# Shaping a minibinder against a HicB-like antitoxin

A phenylalanine projects from a β-strand of the target, a HicB-like antitoxin domain-containing protein from Pseudomonadota. Around its ring lies a site built from strands, a helix and loops, which a 90-residue helical minibinder faces.

Target sequence: MLFRYPVAIEIGNEKTAYGVVVPDLPGVFSAGDTLEDALANAEEAILFALEDIVESGADIPPPTELEWMMLGKGGKGGPKRFPPSRWGWFVVNVDTGKLTAKAVRLNITLPEPLLKAIDKRVSAIGGTRSGYLAALAQRDLNKHRAA

Starting binder: SLKMNEENIKERLKELDRAAGVEGAGKKMFEVIEETGISEREALFVVQELIEIAIELKEKGLSPEEIGEKLSELIDKLRAYLKRRREKRQ

Backbone model:
């Protein structure tokens, strides 16, 4: 599932970086020495912000249509804030499947003696607490799926 | 030189507090610049954009306290992103 966020990029030169603003995600900034770097950095910055939103349980803000953003409809974007003499508009595609395919943060409660035993085992074999639990769960699921 | 670079960033951070109408965001953003090691070029861009946000919020009628709180939230999110970016590339 692709979300298409409009981004405003201040055109860089020898003195200034290519700077990126994402009006649908206030406070998300990126920059780069080239346009291509700035766009790649913008994708990473957007994904990071969306991970934070999903983790908090909030809905991902829907992208504004590019034309609306360029014209300043809805109180975001527009040529007064982003004059075409200094800024260009681009679209950054973000695959929200990457968000759902990433590890999900969750809070669980375990009895303290069990948690201590898990941590002792993890220290002995290497890895992380969450990796240990995931590996055990996957093994059990595979065992009950295999005929 | 170094003196001019420090004065430029510090002056922009003072402008951020003036735009907000309350002190705090400038100091917090300076800490982020030091902690994350972003370039002067990136730091100046980000501070300018925070100033623009403060101006827009003031035009929408938010109080200095509300603007300061909003800026603090944005800077916290920026700090988290920049630290992750630094770790990922290191």

All structures and outcomes here are computed predictions, untested by experiment. Each variant is compared with the baseline, the best design so far, and only a superior variant replaces it. Target residues are always labelled as such; all others are the binder's.

## 1. F45M

F45M is far inferior by the score. On helix 3, F45 rests against target G19, V20, V21 and W87, whereas methionine keeps only the glycine contact. A broad ring probably covers this strand surface better than a thin, flexible chain.

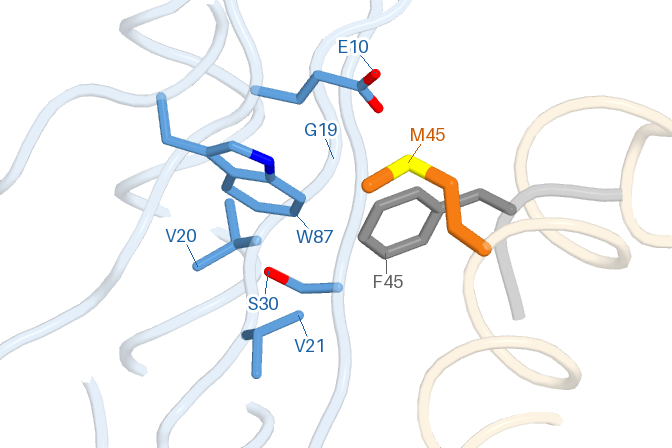
F45M, with the old side chain gray, the new one orange, and target residues including G19, V20, V21 and W87 blue. Dashes in these pictures mark polar contacts in a single prediction; a bond that most other predictions lack is treated as absent in the text.

## 2. Y81M

Y81M leaves the score about level. At this helix 4 position, methionine meets target A45 and F48 just as tyrosine does, suggesting that the patch does not require an aromatic partner.

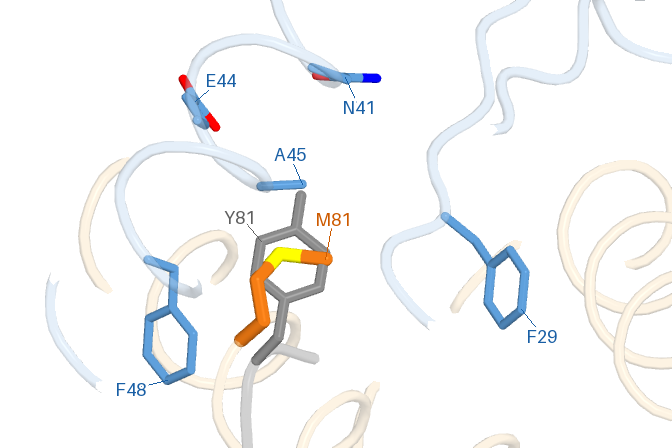
Y81M beside target A45 and F48.

## 3. R41A/E56K/L78F

R41A/E56K/L78F roughly ties with the baseline. On helix 3, A41 gives up a salt bridge to target D33, while K56 trades one with target R81 for a hydrogen bond to the target's G75 backbone. On helix 4, F78 presses against target F29, which leucine only grazes. Gains and losses may cancel.

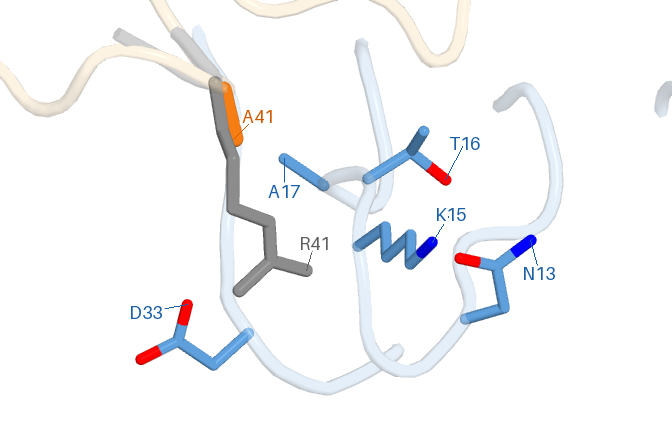
R41A near target T16, A17 and D33.

## 4. Q48R

Q48R is superior by the score and becomes the baseline. The glutamine on helix 3 has no lasting target partner, but arginine forms a salt bridge with target E10. That pairing apparently outweighs the like charge of nearby target R86.

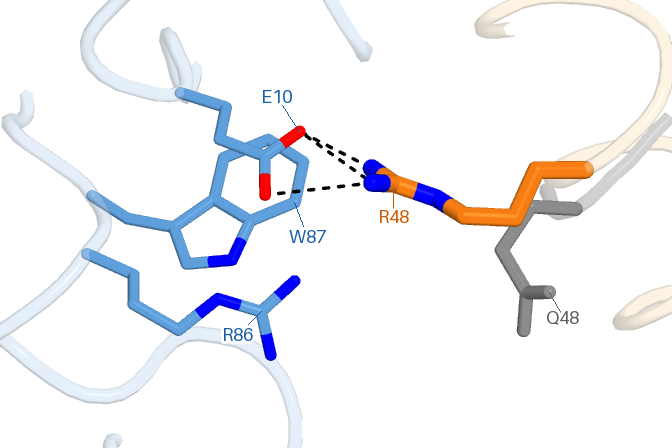
Q48R with target E10, R86 and W87.

## 5. E49L

With E49L, the score hardly moves. Leucine loses this helix 3 position's salt bridge to target R81 but still lies against target V21 and F29. Nonpolar packing may compensate for the missing charge pair.

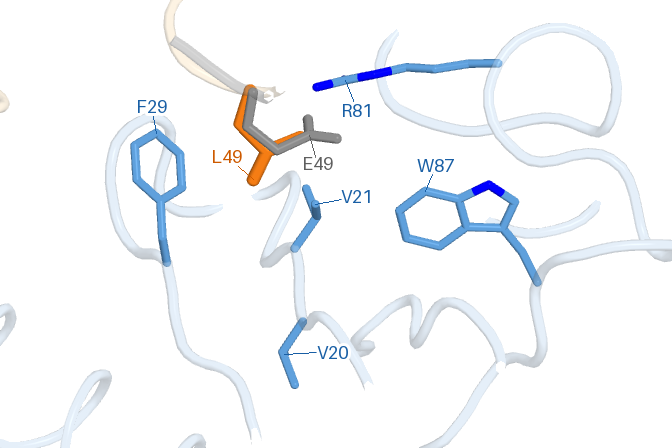
E49L among target V21, F29 and R81.

## 6. R41M

R41M is comparable by the score. Methionine stays against target K15, T16 and A17, without arginine's hydrogen bonds to the loop backbone or its salt bridge to target D33. Those polar links appear dispensable.

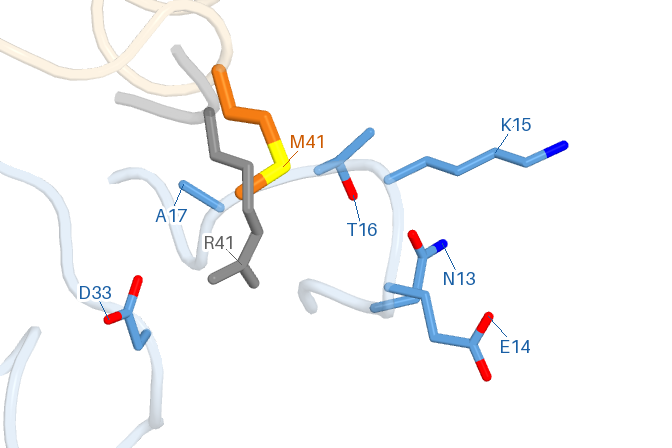
R41M alongside target K15, T16, A17 and D33.

## 7. R85G

By the score, R85G is far inferior. R85 only brushes target A31, N41 and E44, so its direct contacts explain little. Glycine may loosen helix 4, and contacts elsewhere do disappear: R89 with target N41, and I53 with target F29.

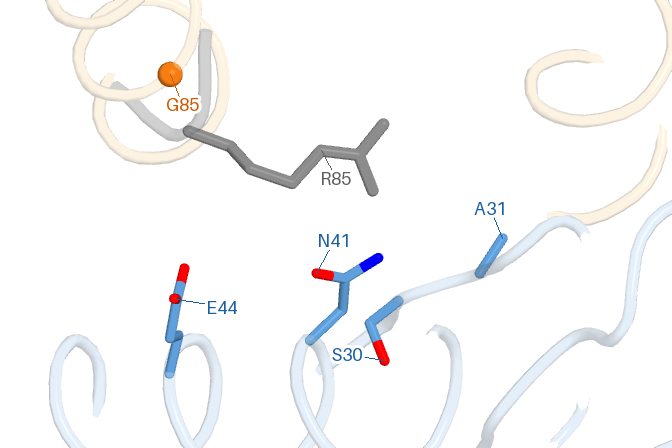
R85G near target A31, N41 and E44.

## 8. E42Q

E42Q proves superior by the score and is carried forward. On helix 3, glutamate touches target A31; glutamine also reaches target G32 and hydrogen-bonds to target D33, as S39 now does too. Replacing an acid with a neutral amide plausibly relieves repulsion from that aspartate.

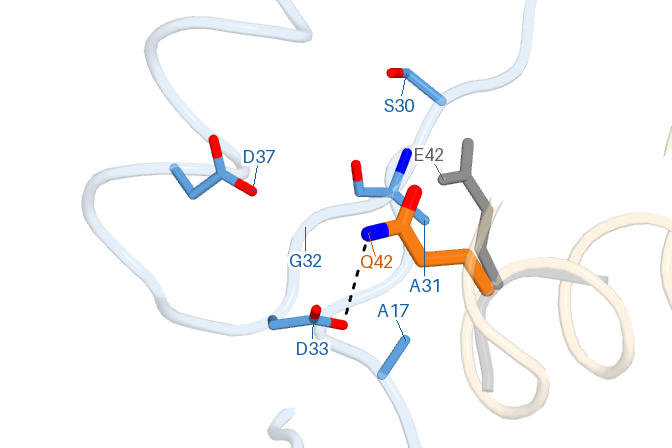
E42Q beside target A31, G32 and D33.

## 9. Y81K

Y81K is inferior by the score. Lysine retains target A45 and F48 but exchanges tyrosine's hydrogen bonds, to target S30 and N41, for one to the target's F29 backbone. R85 also loses its bonds to target S30 and A31. Since methionine is tolerated earlier, the trouble may be a positive charge next to R85.

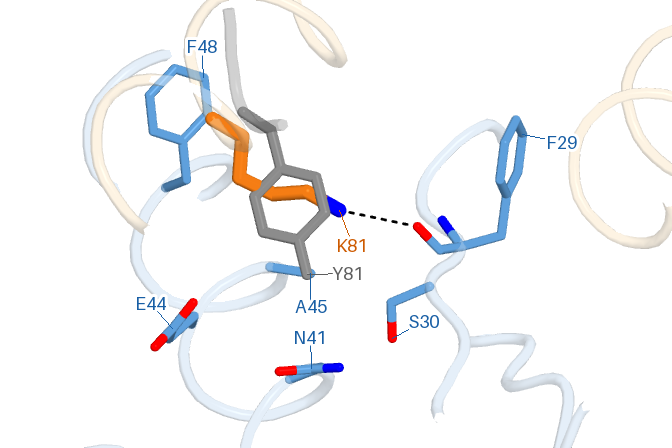
Y81K with target F29, S30, A45 and F48.

## 10. R85T

The score rates R85T far inferior. In this baseline, R85 hydrogen-bonds to target S30 and the target's A31 backbone and leans on target N41; threonine makes no sustained contact. With glycine also faring badly, arginine's reach or charge seems important.

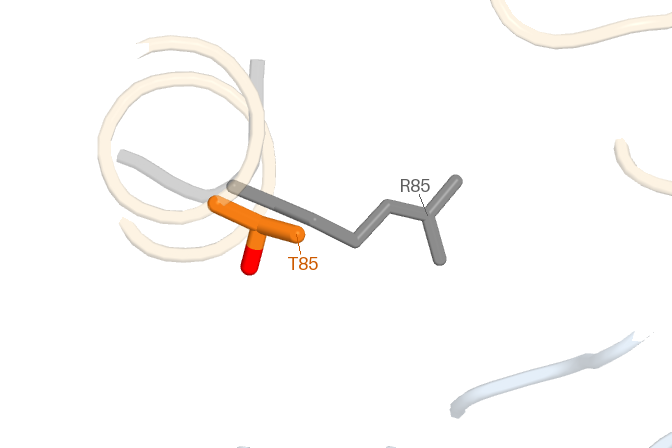
R85T, with the old binder overlaid on the new pose and no target residue near enough to draw.

## 11. E49D

E49D is far inferior by the score. Aspartate still touches target F29 but loses the salt bridge to target R81. Leucine sheds that bridge without penalty, so aspartate's likely problem is that it offers neither glutamate's reach nor leucine's nonpolar surface.

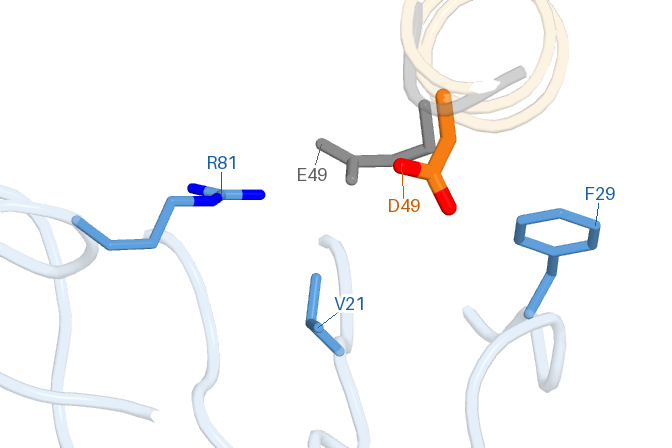
E49D near target V21, F29 and R81.

## 12. V46M/E52Q/Y81E

V46M/E52Q/Y81E is superior by the score, and all three mutations enter the baseline. Where V46 on helix 3 has no persistent contact, methionine reaches target F29 and S30; L50 and L78 also settle against that phenylalanine. Position 52 has no stable partner before or after. E81 keeps target A45 and F48 but loses tyrosine's hydrogen bonds. Fuller packing is a plausible explanation, though no single mutation can take the credit.

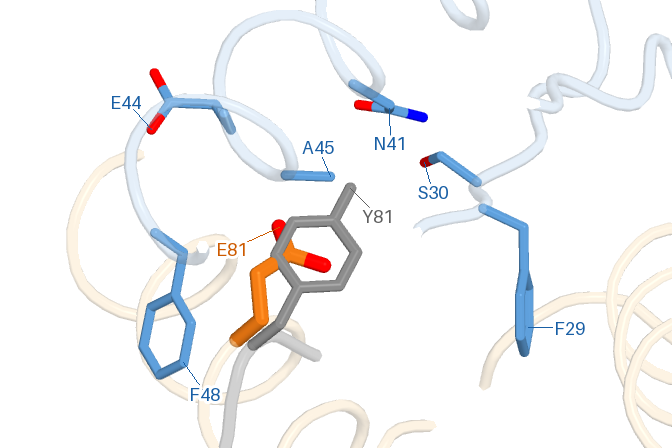
Y81E beside target S30, A45 and F48.

## 13. F45Q

F45Q comes out inferior by the score. Glutamine hydrogen-bonds to target E10 and touches target T16, Y18, G19 and A31, but leaves target V20 and W87. As with methionine, losing the ring's hydrophobic coverage seems costly.

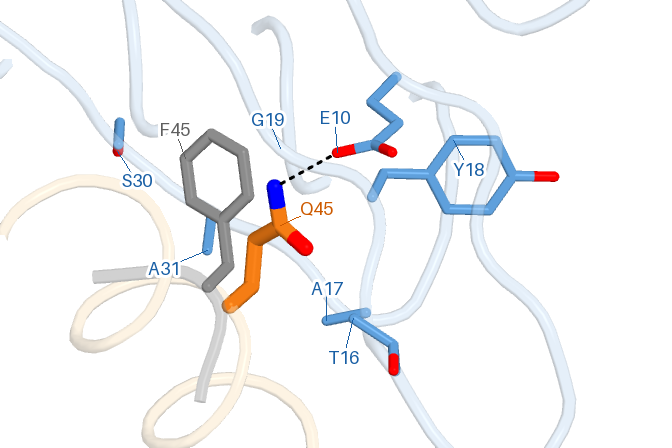
F45Q among target E10, T16, Y18, G19 and A31.

## 14. Q42D

By the score, Q42D is far inferior. Aspartate keeps target A31 but puts a negative charge beside target D33, which loses its hydrogen bonds from both position 42 and S39. This supports the repulsion inferred from E42Q.

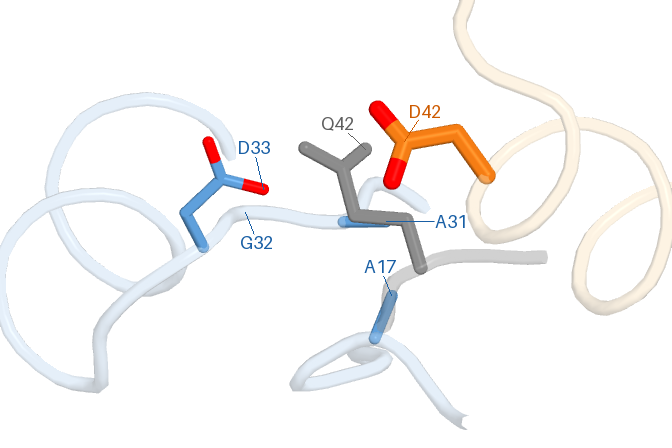
Q42D with target A31, G32 and D33.

## 15. S39R/M46V/R89L

S39R/M46V/R89L is far inferior by the score. In a loop, R39 replaces serine's hydrogen bond to target D33 with a salt bridge. V46 keeps target F29 but loses target S30, and L89 on helix 4 forfeits the hydrogen bond to target N41. Any of the three could be responsible.

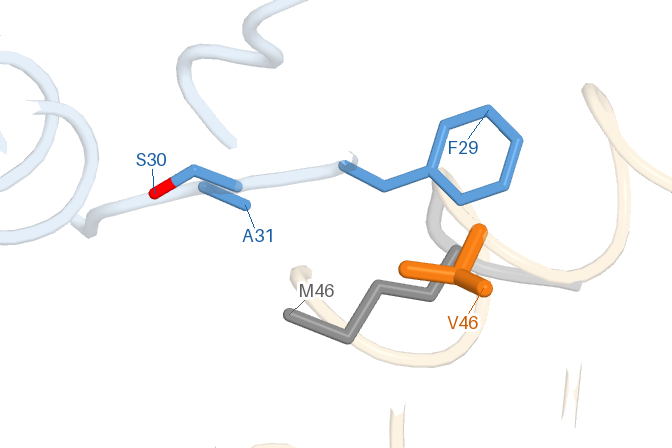
M46V near target F29, S30 and A31.

## 16. E81T

The score finds E81T far inferior. Both side chains touch target A45 and F48, so their own contacts do not explain the drop. Elsewhere, K77 loses its salt bridge to target D52, and R85 its hydrogen bond to target S30. Short, β-branched threonine may disturb how helix 4 sits.

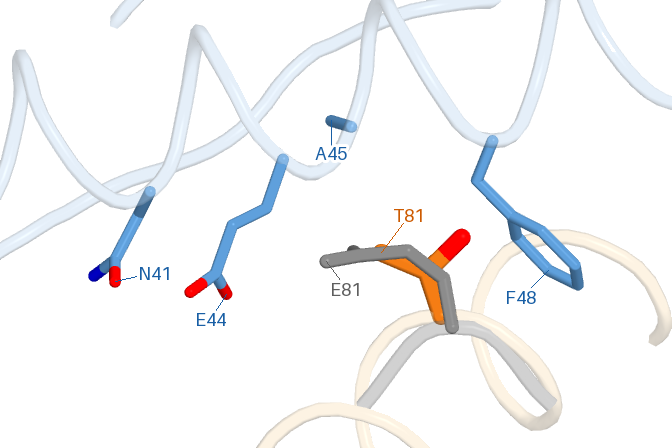
E81T beside target A45 and F48.

## 17. Q42S

Q42S scores about even with the baseline. Serine only skims target A31, G32 and D33, losing glutamine's packing and hydrogen bond. Avoiding negative charge here therefore seems to matter more than making that bond.

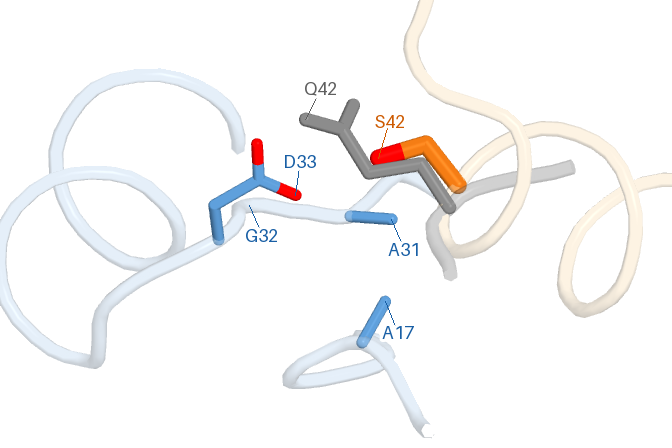
Q42S with target A17, A31, G32 and D33.

## 18. R41N/F45I/R48N

R41N/F45I/R48N is far inferior by the score, and the binder adopts a different pose. Its N41 leaves the target's K15–A17 loop to hydrogen-bond with target E10, I45 lies against target V21, F82 and W87, and N48 loses arginine's salt bridge. With the whole interface shifted, the individual effects cannot be separated.

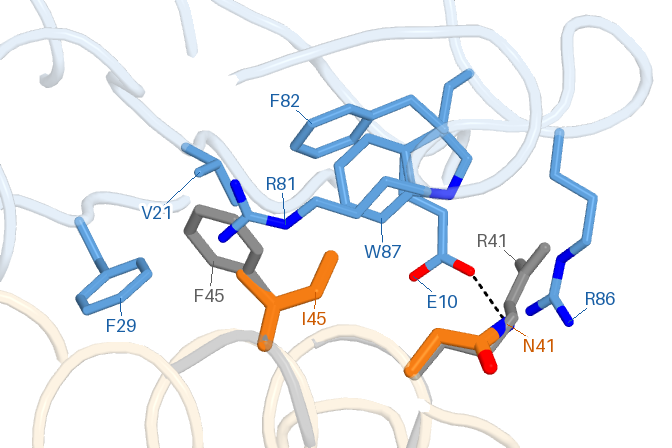
F45I and R41N near target E10, V21, F82 and W87, with the old binder overlaid on the new pose.

## 19. E81Y

E81Y is on par by the score, so E81 stays. Tyrosine keeps target A45 and F48 and restores hydrogen bonds to target S30 and the target's N41 backbone. This reversal suggests that the gain in variant 12 comes from V46M, E52Q or both, with the contacts pointing toward V46M.

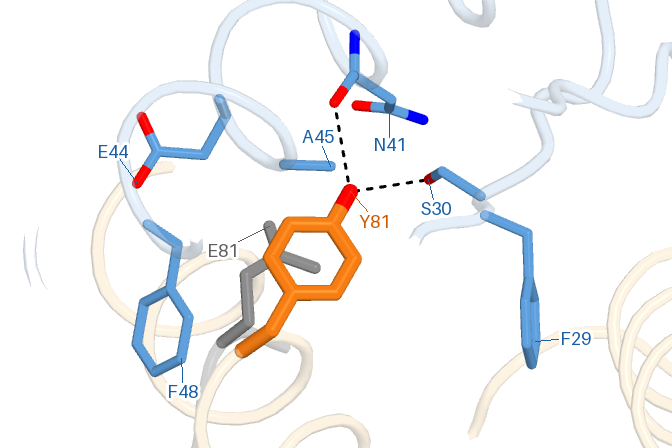
E81Y among target S30, N41, A45 and F48.

## The resulting design

The best design is variant 12, which carries E42Q/V46M/Q48R/E52Q/Y81E. It is far superior to the start by the score, and its interface is predicted with confidence.

Final binder: SLKMNEENIKERLKELDRAAGVEGAGKKMFEVIEETGISERQALFMVRELIQIAIELKEKGLSPEEIGEKLSELIDKLRAELKRRREKRQ

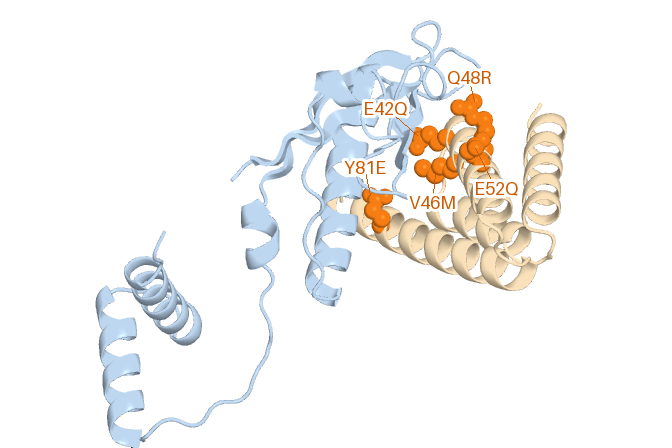
The final complex, with the target pale blue, the binder pale orange and the mutated side chains as orange spheres.

## What this target wants

On helix 3, the predictions favor phenylalanine at 45 over the target's G19, V20 and W87, arginine at 48 facing target E10, and a neutral residue at 42 beside target D33. M46, L50, I53 and helix 4's L78 surround target F29 with nonpolar side chains. Position 49 accepts glutamate or leucine, and 41 tolerates losing its charge.

On helix 4, they favor arginine at 85, reaching target S30 and N41, and glutamate, tyrosine or methionine at 81, against target A45 and F48.

The predictions argue against acids at 42, losing the ring at 45, aspartate at 49, lysine or threonine at 81, and small residues at 85.